Reading the interface of a minibinder for a MarR regulator

An arginine stands out from one target helix, flanked by leucines and offering both a positive charge and a long stem to pack against. The target is a DNA-binding MarR family transcriptional regulator from Actinomycetes, and the binder has 63 residues and two helices.

Target sequence: MRAHGSEGRGLSSGAMDLLLRLSSAGDGGTGIGELAQAAGVSPRNATGLVDTLERDGLARRTPDSDDRRAVRAVITDDGRAWIEAFRQPSRMAMKAIFHGFTEEELATLRHLCLRLAVNQERLAEHLSGQVSAQ

Starting binder: SKKRERARRKFDEKFAQFKAAFRDLQDFDRAGGTDTDEEKTLIAKLLVKMSELSTAITELLAA

All structures and outcomes here are computed, and none has been checked by experiment. Each trial mutates the template, the best binder so far, and its mutations are carried forward only if it ranks higher.

Q: What does F to Y at position 11 do?

A: It is predicted to be harmless. On the binder's first helix, phenylalanine rests against target A124 and S128. Tyrosine still packs against A124 and adds hydrogen bonds to its backbone and to S128, for no net benefit.

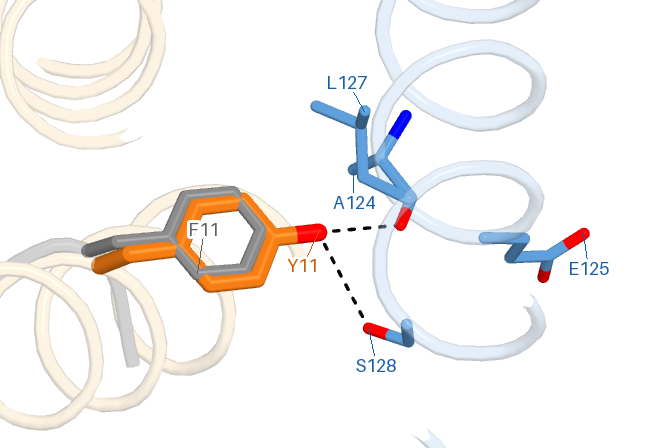
F to Y at position 11, with the old side chain gray, the new one orange and target A124, E125, L127 and S128 blue. Here and below, any dashes link polar atoms that lie close in one sampled model; the description keeps to bonds found in a majority of the models.

Q: What follows from F to Q at position 18, F to K at 22 and T to I at 36?

A: The rank is about the same. Two first-helix rings give way to polar contacts: glutamine hydrogen-bonds to target Q120 and the A117 backbone, while lysine forms a salt bridge with target E121. These may offset the lost packing. On the second helix, isoleucine touches target L106 as well as E103.

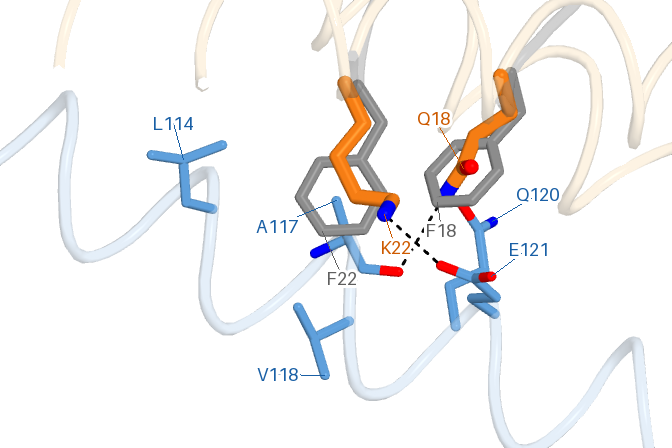
F to K at position 22 and F to Q at 18, with target L114, A117, V118, Q120 and E121.

Q: How does A to N at position 16 fare?

A: Predicted affinity holds steady. Like alanine, asparagine lies against G40 in a target loop, and its amide finds no partner on the target.

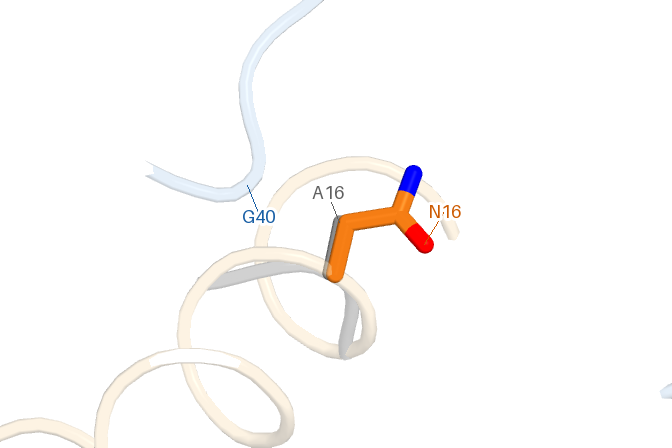
A to N at position 16, beside target G40.

Q: And F to Y at position 18?

A: The design ranks about level with the template. The ring still covers target A117, Q120 and E121, and gains hydrogen bonds to the target backbone. Those may only repay the cost of taking the hydroxyl out of water.

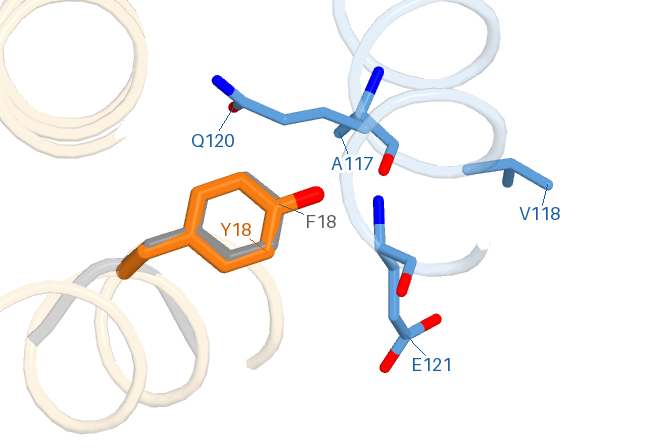
F to Y at position 18, with target A117, V118, Q120 and E121.

Q: What comes of A to L at position 20?

A: Predicted affinity decreases. Either side chain touches target A39, but two salt bridges disappear: binder D24 with target R21, and binder K45 with target D17. The bulkier leucine may push these pairs apart.

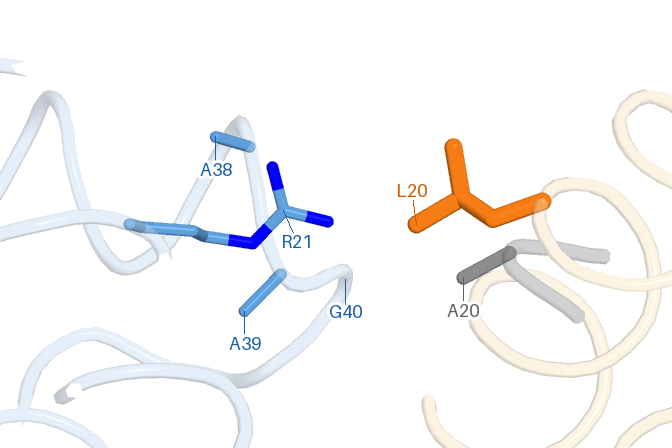
A to L at position 20, with target R21, A38, A39 and G40.

Q: What does Q to P at position 26 do?

A: The modelled interface deteriorates sharply. Glutamine only grazes target L114, so little direct contact is at stake, but proline probably distorts the first helix. Nearby, binder L25 leaves target R110, and binder D29 loses its bonds to target R110 and H111.

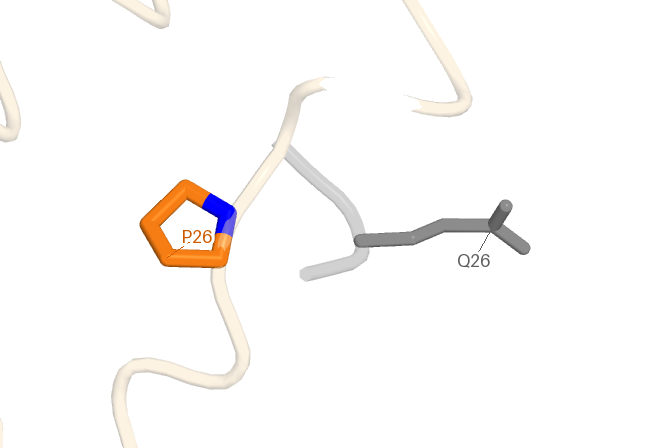
Q to P at position 26, with the old binder laid onto the new pose.

Q: How does L to N at position 53 fare?

A: It ranks higher and becomes the template. This second-helix leucine packs against target Q120, whereas asparagine only brushes Q120 and A124. Elsewhere, binder R8 gains a hydrogen bond to the backbone of target S128. An amide may suit the polar neighbour, but the contacts do not clearly explain the gain.

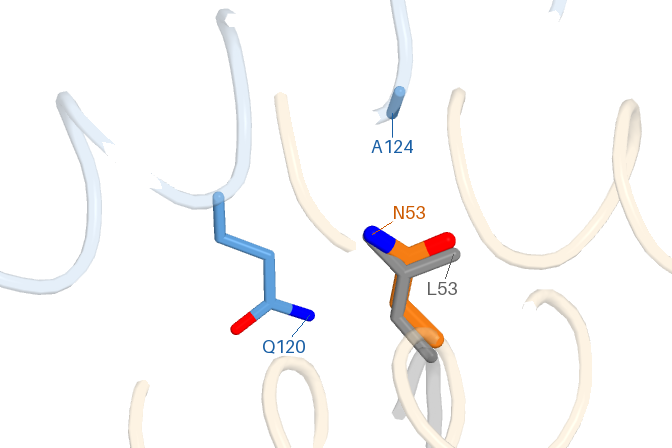
L to N at position 53, with target Q120 and A124.

Q: What about K to R at position 40?

A: Predicted affinity is essentially unchanged. Lysine lies along target M94, F98 and L106. Arginine, similarly long and positive, keeps those contacts and also reaches target K95.

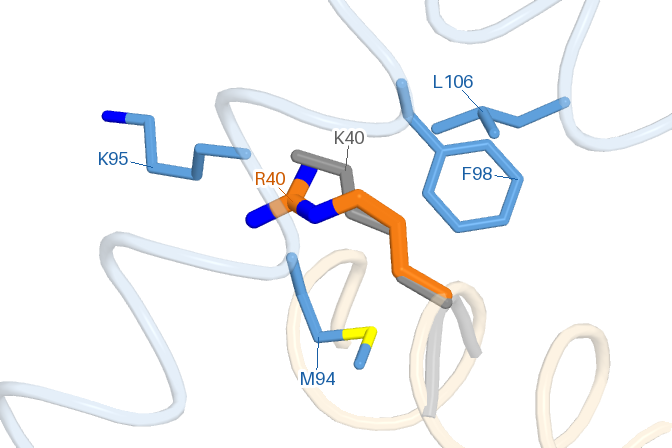
K to R at position 40, with target M94, K95, F98 and L106.

Q: What follows from F to E at position 11, Q to E at 17 and T to V at 36?

A: The combination is predicted to be harmful. Binder E11 gives up the ring's packing against target A124 and S128, and valine keeps target E103 but loses L106. A new backbone hydrogen bond between binder E17 and target G40 does not compensate. Losing the ring is a plausible cause, though it is not tested alone.

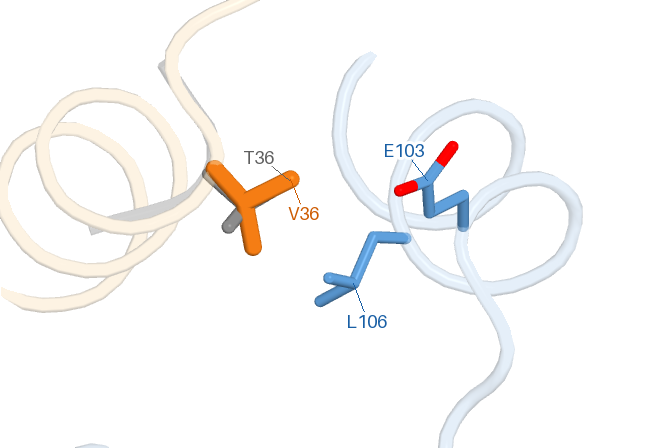
T to V at position 36, with target E103 and L106.

Q: What does T to I at position 36 do by itself?

A: The rank hardly moves. Threonine in this template already touches target E103 and L106, and isoleucine, also branched, does the same.

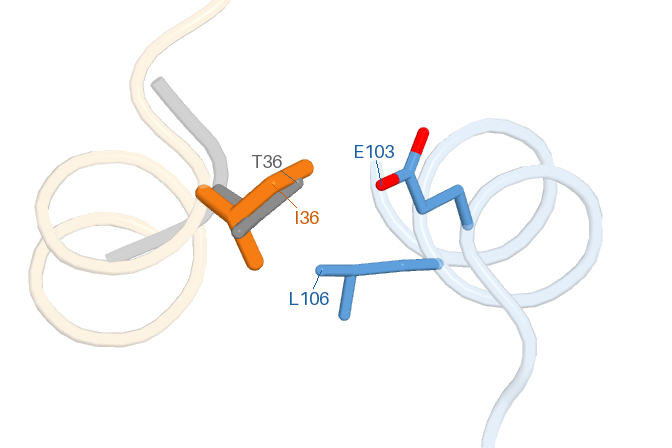
T to I at position 36, with target E103 and L106.

Q: How do R to Y at position 4, R to Q at 8 and D to E at 24 fare?

A: Together they rank lower. Tyrosine gains a hydrogen bond to target Q134, but glutamine loses arginine's hold on target S128 and keeps only V131. Glutamate preserves the salt bridge to target R21, although its extra length might explain why binder A20 leaves target A39. No single mutation can be blamed.

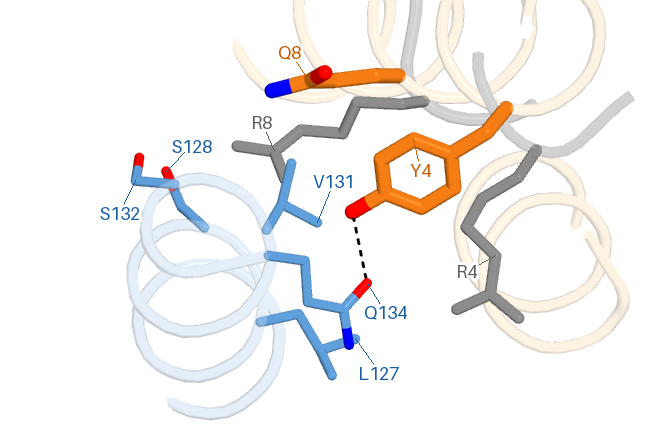
R to Q at position 8 and R to Y at 4, with target S128, V131 and Q134.

Q: What comes of F to H at position 22, K to R at 40 and T to F at 41?

A: The modelled interface improves, and all three join the template. Histidine gives up target L114 but keeps a ring against A117 and V118 and hydrogen-bonds to E121. Where threonine only skims target M94, phenylalanine reaches target L20, a hydrophobic match. Arginine again adds target K95. Since it makes little difference alone, the gain probably involves one or both of the other mutations.

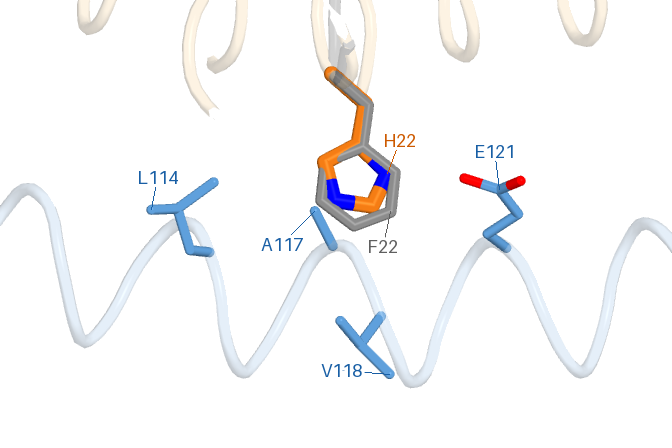
F to H at position 22, with target L114, A117, V118 and E121.

Q: What about D to N at position 24, F to H at 28 and R to I at 40?

A: Predicted affinity decreases greatly. Uncharged asparagine loses the salt bridge to target R21, and histidine retains little of phenylalanine's packing against target R110. Isoleucine keeps target M94, F98 and L106 but loses K95. Loosening the grip on two target arginines may be the main cost, but the effects cannot be separated.

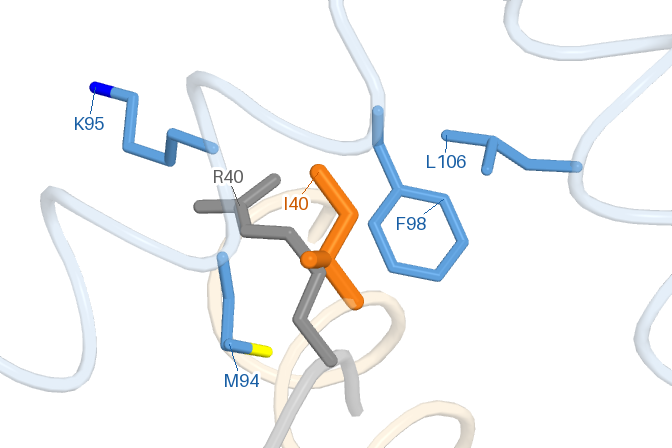
R to I at position 40, with target M94, K95, F98 and L106.

Q: What follows from R to F at position 23, D to Q at 24 and L to E at 47?

A: This design ranks far lower. Phenylalanine cannot replace arginine's hydrogen bond to the backbone of target Q37, and glutamine forms no salt bridge with target R21. Glutamate abandons leucine's contact with target C113, in a nonpolar patch likely to disfavor charge. Any of these losses could contribute.

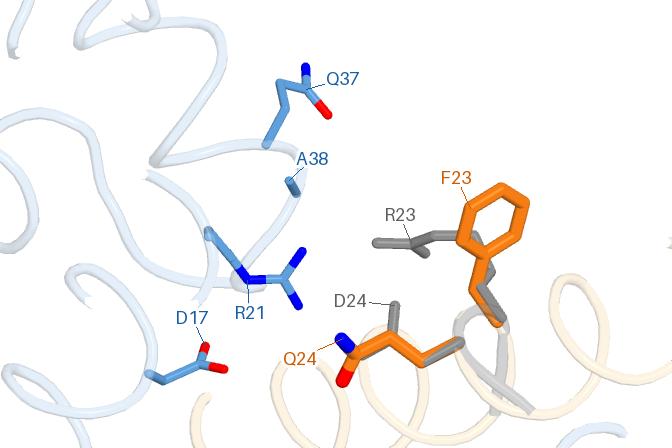
D to Q at position 24 and R to F at 23, with target D17, R21, Q37 and A38.

Q: How do F to V at position 15, D to E at 29 and L to M at 46 fare?

A: They are predicted to be harmless as a set. The smaller valine keeps target A124 but loses E121 and E125. Glutamate drops the hydrogen bond to target H111 while preserving the salt bridge to R110. Methionine settles against target A117, perhaps making up some packing.

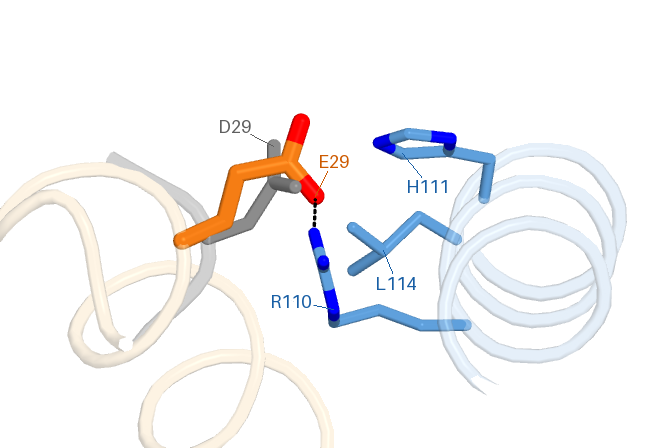
D to E at position 29, with target R110, H111 and L114.

Q: What comes of F to W at position 11, A to H at 16 and M to T at 50?

A: Predicted affinity stays much the same. Tryptophan keeps a ring on target A124 and trades S128 for L127, while histidine, like alanine, touches target G40. The shorter threonine retains target L116 but loses A117 and Q120, at no evident net cost.

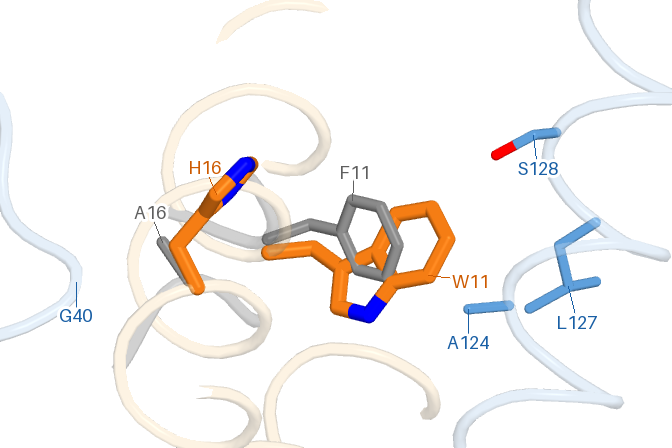
F to W at position 11 and A to H at 16, with target G40, A124, L127 and S128.

The best design comes from trial 12. It carries L to N at position 53, F to H at 22, K to R at 40 and T to F at 41. It ranks far higher than the start, and its interface is predicted with confidence.

Final binder: SKKRERARRKFDEKFAQFKAAHRDLQDFDRAGGTDTDEERFLIAKLLVKMSENSTAITELLAA

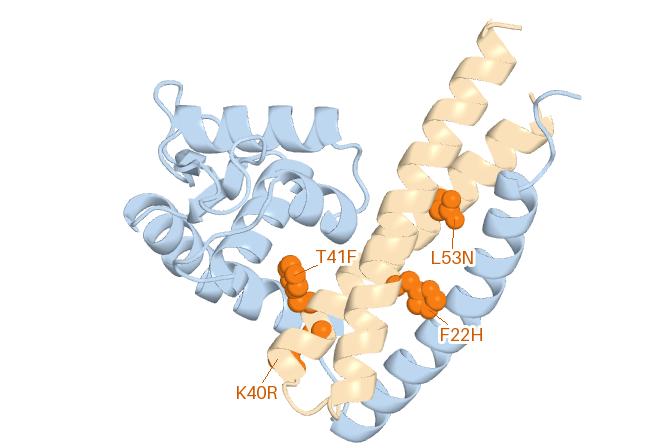
The whole final complex, with the target pale blue, the binder pale orange and side chains that differ from the start as orange spheres.

Against this target, the predictions favor acidic side chains facing the arginines: binder D29 and E39 at target R110, with binder L25 and F28 packed alongside, and binder D24 at target R21. Glutamate appears acceptable at position 29. Every trial that loses the R21 bridge ranks lower, although none isolates that loss.

They also favor nonpolar binder residues at positions 43 and 47, against target F98, L109 and C113, an aromatic ring at binder position 11, and alanine over leucine at 20. Asparagine is preferred to leucine at 53, and in the final model it hydrogen-bonds to target Q120. Binder H22, R40 and F41 are favored as a group, while positions 16, 18 and 36 accept some variety. The predictions argue against proline within the first helix and, less certainly, against acids at 11 or 47 and an uncharged residue at 24.